Scientist: A helix-borne tryptophan, near an N-terminal loop and several arginines, marks this site on the plasmid maintenance system killer protein.

The target is MIRSFAEPETEHVWRGERSRKLPGDIQSTARRKLRQLNRTTKLQDLRVPAGNRLEQLKGFTPLRYSLRINDQWRITFHWSNGGADDVRIEDYHRG

The starting nanobody binder is QVQLVESGGGVVQPGRSLRLSCAASGFTGYVIERGWYRQAPGKQRELVASIDVIDGDTNYADSVKGRFTISRDNSKNTMYLQMNSLKPEDTAVYYCATQEWRGYRQNLYWGQGTQVTVSS

Folding the sequences together gives this model.
């Protein structure tokens, strides 16, 4: 379950509002994956579909994970106690 | 104050149906998803069904697909769970839940729960 967003653009996409700062062509896919993340209580369920490419990011406390949107964009979040914190849509190459 | 009130639980025989209701009031933020959860004795609380209250998109646990139907009446701020073909393994306390968003953080509200018992 999503408990918080890290920044405004991700929350806008979650609400169904268009973000001017994020590519228009990823926002529908990102929203669908955010809905999946919100319904998730067991982290391992996010390994399906395989295109999610769920991976743990190194060096975070609490642990932080990544879900793929496409080759350039991902959703990152901390995971603890069945929920996701500081959820962010971010660019792989720009950080 | 946010209030969630469940009703419709009871004791029924296997194969019968029940309809749960959850009336909601007191939200001042925005709501995207609402759901039904259940907890059987000695087990963790699990999601049964959820609904996006804006576009009506639904999601179900595999164990209830084809038997349970979640729905909403936004004019009454009420969510329903139609439970058909009930089995003994559906026995649990059923909770309605609603996420209210204010800015970047959510608050999760729970009802008091309604007992569903399926036995002969």
């Amino acid at each position: 379950m999503i408990r918080s967003f890290a920044e405004p653009e991700t929350e806008h996409v979650w609400r169904g509002e268009r973000s001017r700062k994020l590519p228009g062509d990823i926002q529908s896919t990102a929203r669908r994956k955010l809905r999946q993340l919100n319904r998730t209580t067991k982290l391992q369920d996010l390994r399906v579909p395989a295109g999610n490419r769920l991976e743990q990011l190194k060096g975070f406390t609490p642990l932080r994970y990544s879900l793929r949107i496409n080759d350039q964009w991902r959703i990152t979040f901390h995971w603890s106690n069945g929920g996701a914190d500081d959820v962010r849509i971010e660019d792989y190459h720009r950080g | 104050q946010v209030q969630l009130v469940e009703s419709g639980g009871g004791v029924v025989q296997p194969g019968r149906s029940l309809r749960l209701s959850c009336a909601a009031s007191g939200f001042t933020g925005y709501v995207i998803e609402r759901g039904w959860y259940r907890q059987a004795p000695g087990k963790q609380r699990e999601l049964v069904a959820s609904i996006d209250v804006i576009d009506g998109d639904t999601n179900y646990a595999d164990s209830v697909k084809g038997r349970f139907t979640i729905s909403r009446d936004n004019s009454k701020n009420t969510m329903y769970l139609q439970m058909n073909s009930l089995k003994p393994e559906d026995t649990a306390v059923y909770y309605c839940a609603t996420q209210e968003w204010r800015g970047y953080r959510q608050n999760l509200y729970w009802g008091q729960g309604t007992q569903v018992t399926v036995s002969s």

Colleague: Structures and outcomes here are computed predictions, not measurements. Numbering is sequential along each chain, without an antibody scheme, and every substitution is in the binder.

Scientist: Tell me whether Y30K with W101Y affects binding.

Colleague: It seems to: predicted binding weakens greatly. Originally, Tyr30 in CDR1 hydrogen-bonds to target Glu11, while Trp101 in CDR3 lies against target Ile2 through Phe5 and Trp14. The variant cannot be placed reliably, and neither substitution can be singled out.

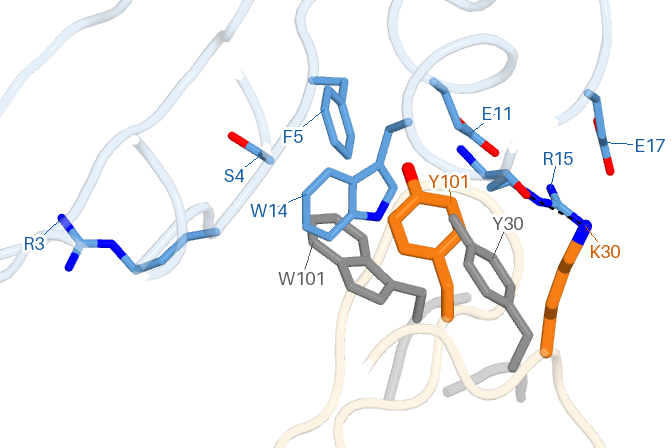
W101Y and Y30K near target Phe5, Glu11 and Trp14, with old side chains gray, new ones orange and target residues blue. These views use one predicted model apiece and draw its polar contacts as dashes; the text goes by what most predictions agree on, which may be fewer bonds.

Scientist: Is Y104R bad news for binding?

Colleague: No, good news: predicted binding improves, making this the working design. In CDR3, Arg104 keeps tyrosine's backbone hydrogen bond to target Phe5 and contacts with target Pro8 and Glu11, adding Ala6 and Glu7. Its positive charge plausibly suits those glutamates.

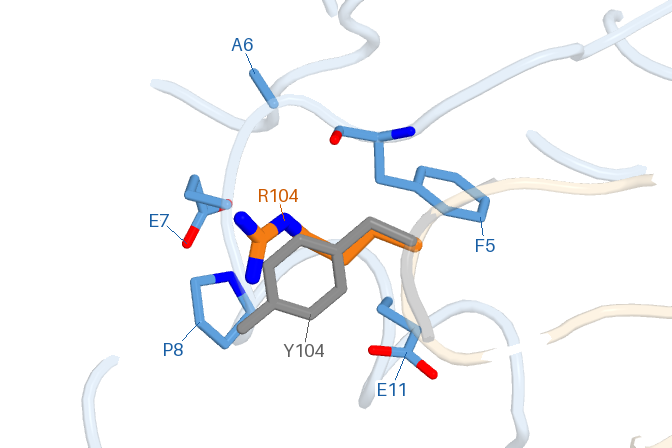
Y104R beside target Phe5, Glu7 and Glu11.

Scientist: Say what N59E, G103Y and R104W do to the interaction.

Colleague: They loosen the modelled interaction sharply, leaving no dependable pose. Possible causes include losing the binder's new arginine, crowding at Gly103, or disturbing CDR2 Asn59, which rests against target Arg39.

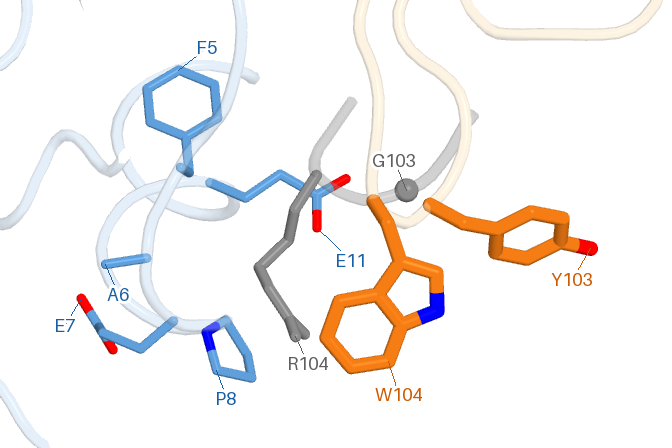
R104W and G103Y, overlaid on the earlier pose, near target Glu7 and Glu11.

Scientist: Does the R34M, W101F, Q106A variant enhance binding?

Colleague: No, predicted binding is about level, so it is not kept. Binder Phe101 retains target Ile2, Phe5 and Trp14 but loses Arg3. In CDR3, Ala106 gives up glutamine's hydrogen bond to target Ile2 while keeping the backbone bond to target Arg3. Binder position 34 has no lasting contact either way.

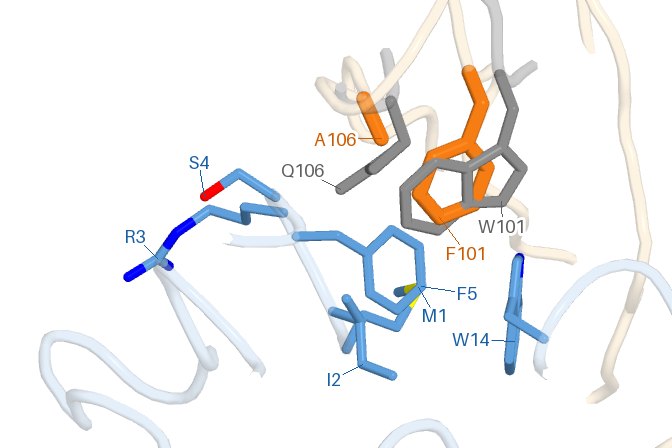
W101F and Q106A beside target Ile2, Arg3 and Trp14.

Scientist: Tell me whether D52Y, T58V and G103N affect binding.

Colleague: They seem to: computed binding falls steeply. CDR2 Asp52 forms a salt bridge with target Arg35; tyrosine instead leans on that arginine and target Trp14. The binder's Tyr30 hydrogen bond disappears, suggesting that bulk displaces neighbours. Binder Val58 and Asn103 make no steady contact but could contribute.

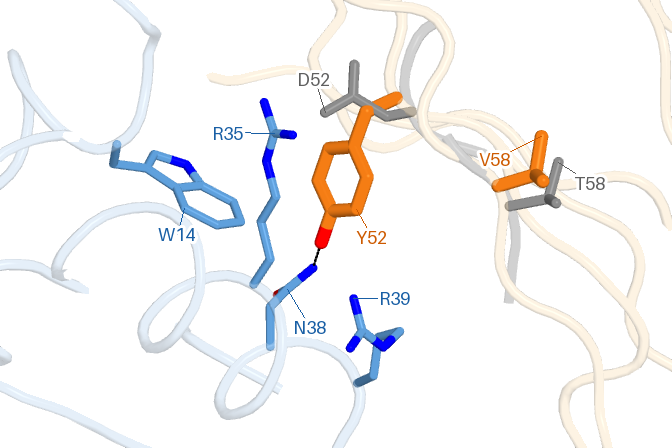
D52Y and T58V with target Trp14 and Arg35.

Scientist: Are T58D, Q106H and L108V bad news?

Colleague: Yes, very bad news for predicted binding. Binder Gln106 and Leu108 normally hold the target's first three residues, while Thr58 lacks a steady partner. Without a trustworthy pose, the cause stays open.

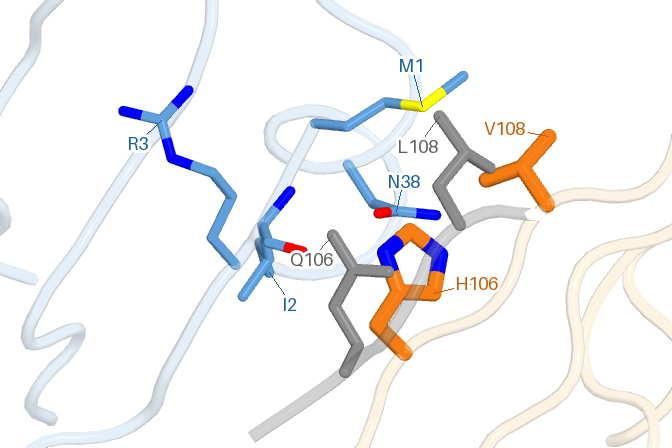
Q106H and L108V near target Met1, Ile2 and Arg3.

Scientist: Say what S50T, R102K and Q106A do.

Colleague: They tighten the predicted interaction, and all join the working design. CDR2 Thr50 rests against target Arg39 where serine made a hydrogen bond. Binder Ala106 again keeps its backbone bond, and position 102 still has no regular partner. These contacts don't explain the gain.

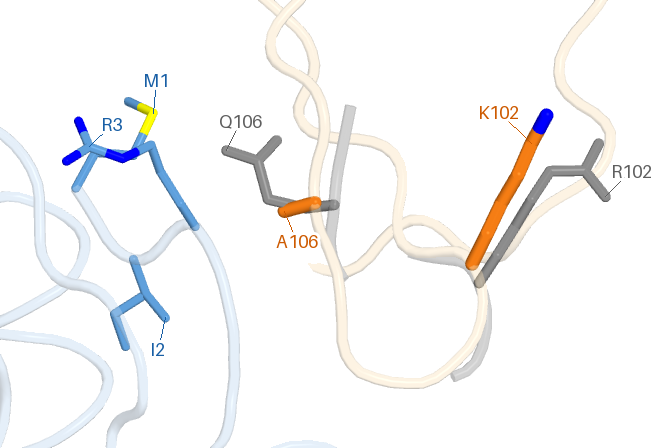
Q106A and R102K with target Met1, Ile2 and Arg3.

Scientist: Does D52W enhance binding?

Colleague: No, it greatly reduces predicted binding. The ring presses on target Trp14 and Arg35, replacing aspartate's salt bridge, while binder Tyr30, Glu33 and Thr50 lose contacts. As with tyrosine, the side chain seems too large.

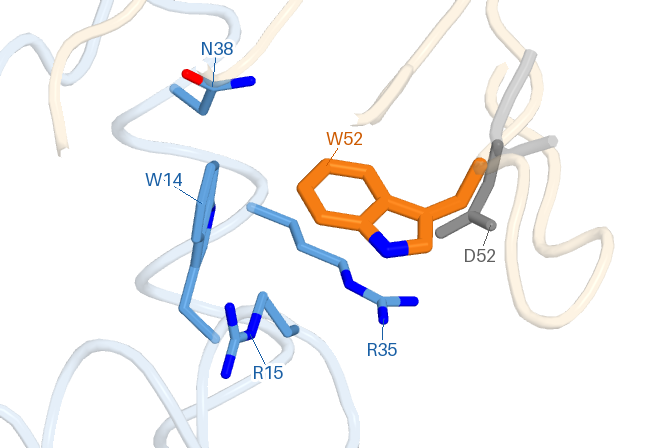
D52W beside target Trp14 and Arg35.

Scientist: Tell me whether L108T affects binding.

Colleague: It doesn't appear to in the predictions, so leucine stays. Both side chains at this CDR3 position touch target Met1, and threonine's methyl group may suffice.

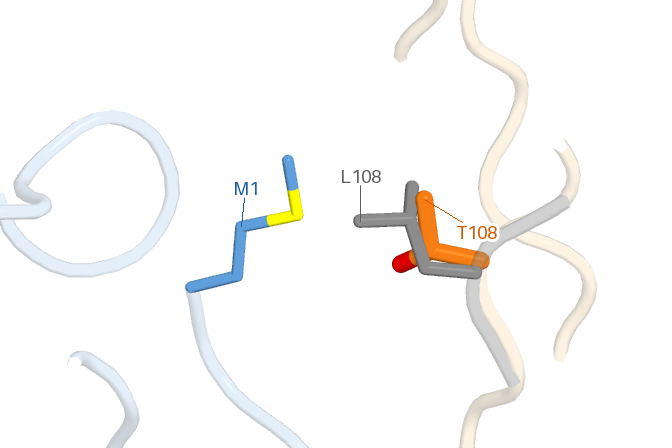
L108T beside target Met1.

Scientist: Is I32Q with T50S bad news?

Colleague: Yes, predicted binding weakens. CDR1 Ile32 sits against target Trp14, whereas glutamine meets target Arg35. Binder Ser50 also loses threonine's contact with target Arg39, so either substitution could matter.

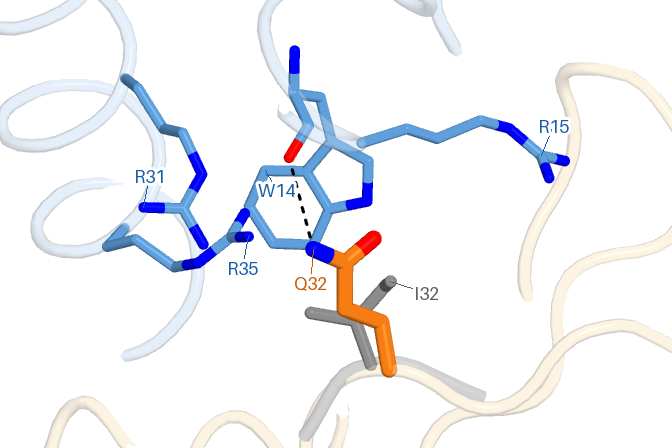
I32Q near target Trp14 and Arg35.

Scientist: Say what A106V does to the interaction.

Colleague: It loosens the modelled interaction severely. The pose shifts, and valine meets target Trp14 instead of pairing with the target's Arg3 backbone. Since glutamine and alanine both fit, branching next to the backbone is a likelier problem than size.

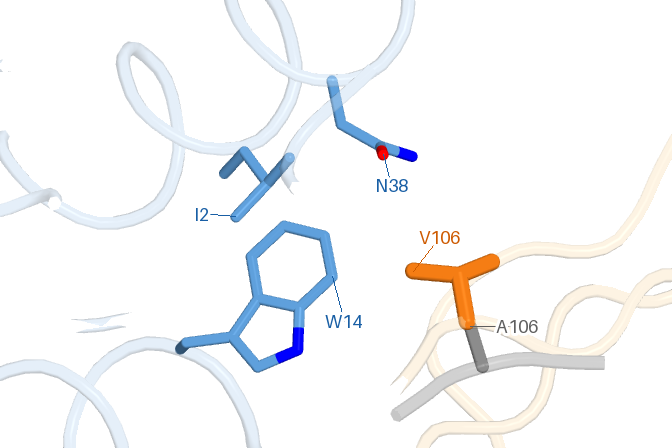
A106V, with the old binder overlaid on the new pose, near target Ile2 and Trp14.

Scientist: Does I32Q alone enhance binding?

Colleague: No, it reduces predicted binding even with binder Thr50 retained. Glutamine only grazes target Trp14 and nearby arginines, and the binder's Tyr30 hydrogen bond goes. The target's indole ring probably prefers a nonpolar partner here.

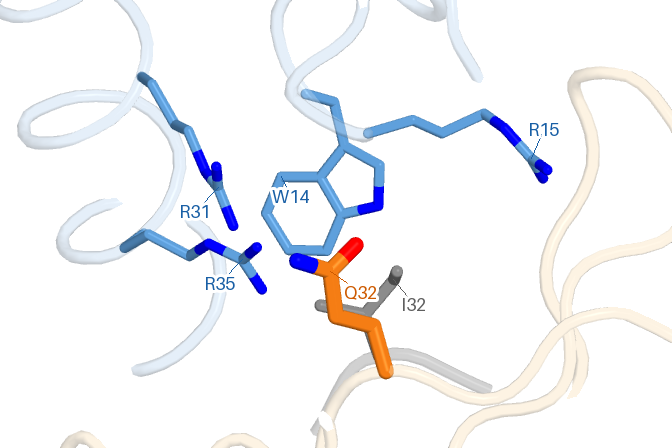
I32Q among target Trp14, Arg15, Arg31 and Arg35.

Scientist: Tell me whether I32L with R104Y affects binding.

Colleague: It seems to: expected binding is much weaker. Binder Leu32 still reaches target Trp14, but Tyr104 loses packing against target Phe5 and Glu7. That fits the earlier preference for arginine, though leucine may share the blame.

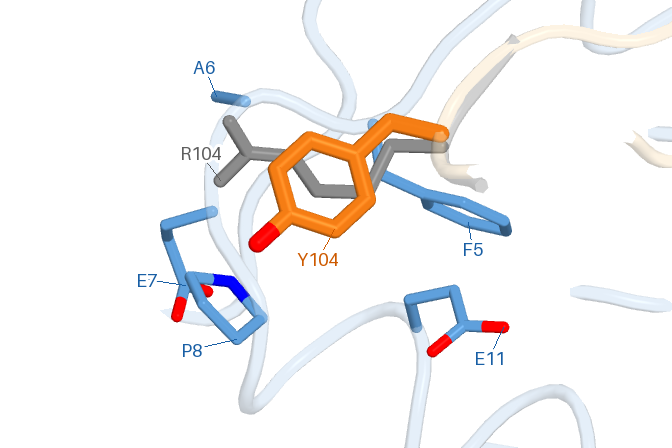
R104Y beside target Phe5, Glu7 and Glu11.

Scientist: Are N59S and R104E bad news?

Colleague: Yes, predicted binding drops sharply. Binder Ser59 still touches target Arg39, but Glu104 loses target Glu7 and puts negative charge beside target Glu11. Repulsion is a likely cause, although this step doesn't isolate it.

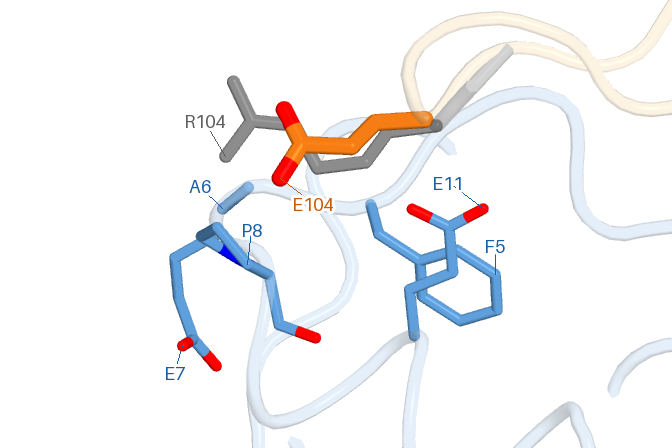
R104E near target Glu7 and Glu11.

Scientist: Say what W101Q does.

Colleague: It greatly loosens the computed interaction. Glutamine hydrogen-bonds to target Trp14 but abandons target Ile2, Arg3 and Phe5. A polar bond apparently cannot replace a ring spanning loop and helix.

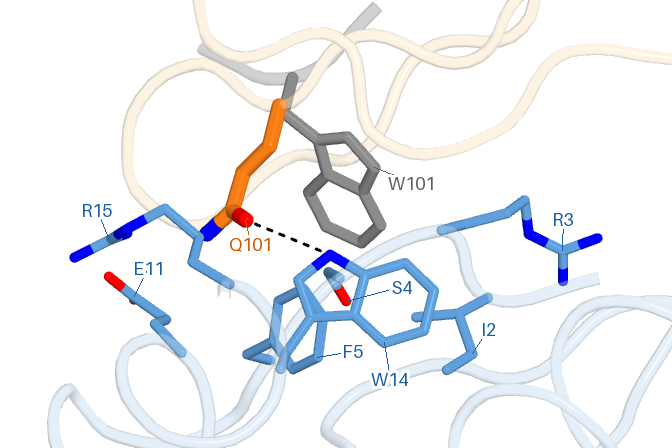
W101Q among target Ile2, Phe5 and Trp14.

Scientist: Does the D52N, W101F, G103R variant enhance binding?

Colleague: No, predicted binding is essentially unaltered, and the working design stands. Binder Asn52 forfeits the salt bridge to target Arg35, Phe101 still covers target Phe5 and Trp14, and binder Arg103, like glycine, only brushes target Glu11. Phenylalanine again looks tolerable.

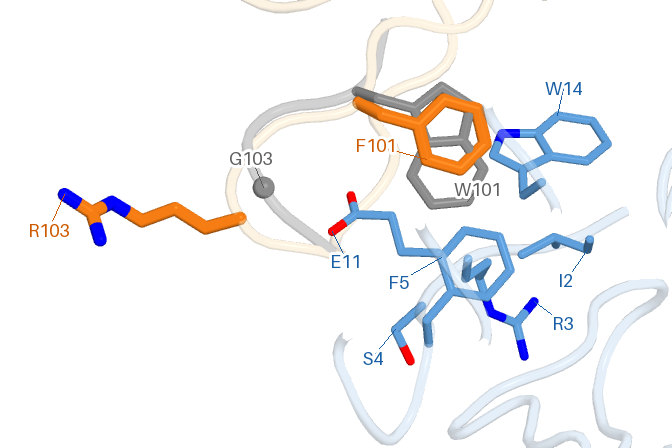
W101F and G103R near target Phe5, Glu11 and Trp14.

Scientist: Tell me whether D52N with N107T affects binding.

Colleague: It seems to: predicted binding improves, and both are kept. Binder Asn52 scarcely reaches target Arg35, which now pairs with CDR2 Asp55 and Asp57. Binder Ile32 gains target Arg15, while binder Glu33 loses its salt bridge to target Arg39. CDR3 position 107 has no steady contact before or after. Neither substitution earns sole credit, and the new bridges also appear with D52W, so they cannot be the whole explanation.

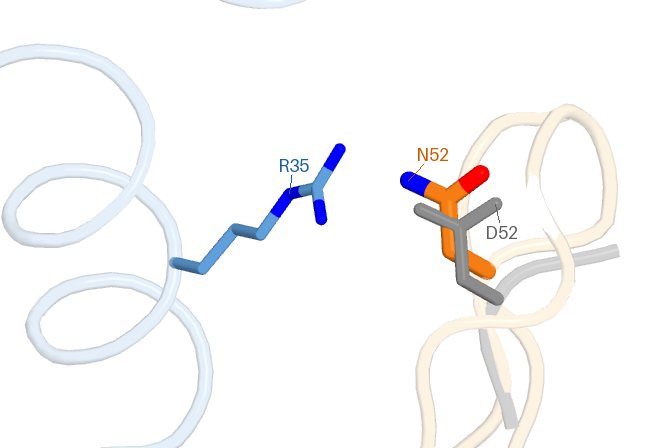
D52N beside target Arg35.

Scientist: Are N52W and N59W bad news?

Colleague: Yes, modelled binding is far weaker. Binder Trp59 touches target Arg39 as asparagine does, while binder Trp52 again presses on target Trp14 and Arg35. The earlier D52W result makes bulk at 52 the main suspect.

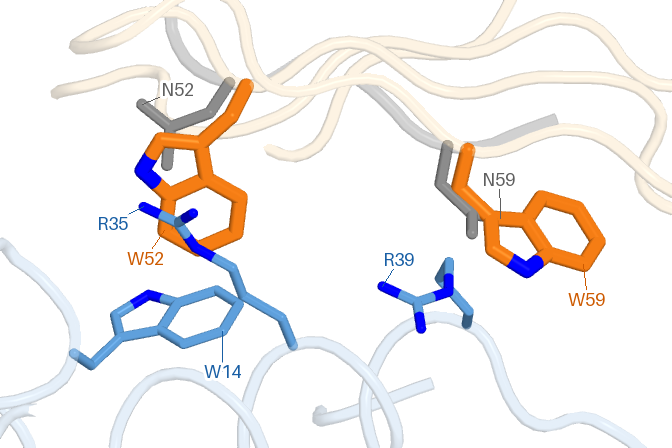
N52W and N59W near target Trp14, Arg35 and Arg39.

Scientist: Which design is best overall?

Colleague: The one carrying S50T, D52N, R102K, Y104R, Q106A and N107T. It has a confidently modelled interface and far better predicted binding than the start.

Its sequence is QVQLVESGGGVVQPGRSLRLSCAASGFTGYVIERGWYRQAPGKQRELVATINVIDGDTNYADSVKGRFTISRDNSKNTMYLQMNSLKPEDTAVYYCATQEWKGRRATLYWGQGTQVTVSS

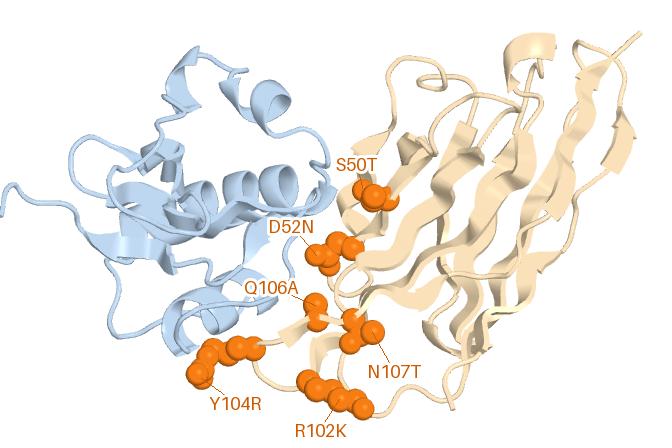
The final complex, with the target pale blue, the binder pale orange and side chains that differ from the start as orange spheres.

Scientist: What does this target want from a binder?

Colleague: The predictions favor a CDR3 laid along the target's N-terminal loop, with binder positions 99, 104 and 106 hydrogen-bonding to the backbone of target Ile2, Phe5 and Arg3. They favor tryptophan or perhaps phenylalanine at binder 101 and nonpolar isoleucine at 32, both against target Trp14, plus arginine at 104 beside target Glu7 and Glu11. Alanine suffices at 106.

Around that core, binder Tyr30 bonds to target Glu11, binder Glu33 to target Asn38, and CDR2 aspartates pair with target Arg35. In the binder, the predictions argue against large rings at 52, valine at 106, glutamine at 32 or 101, and probably negative charge at 104.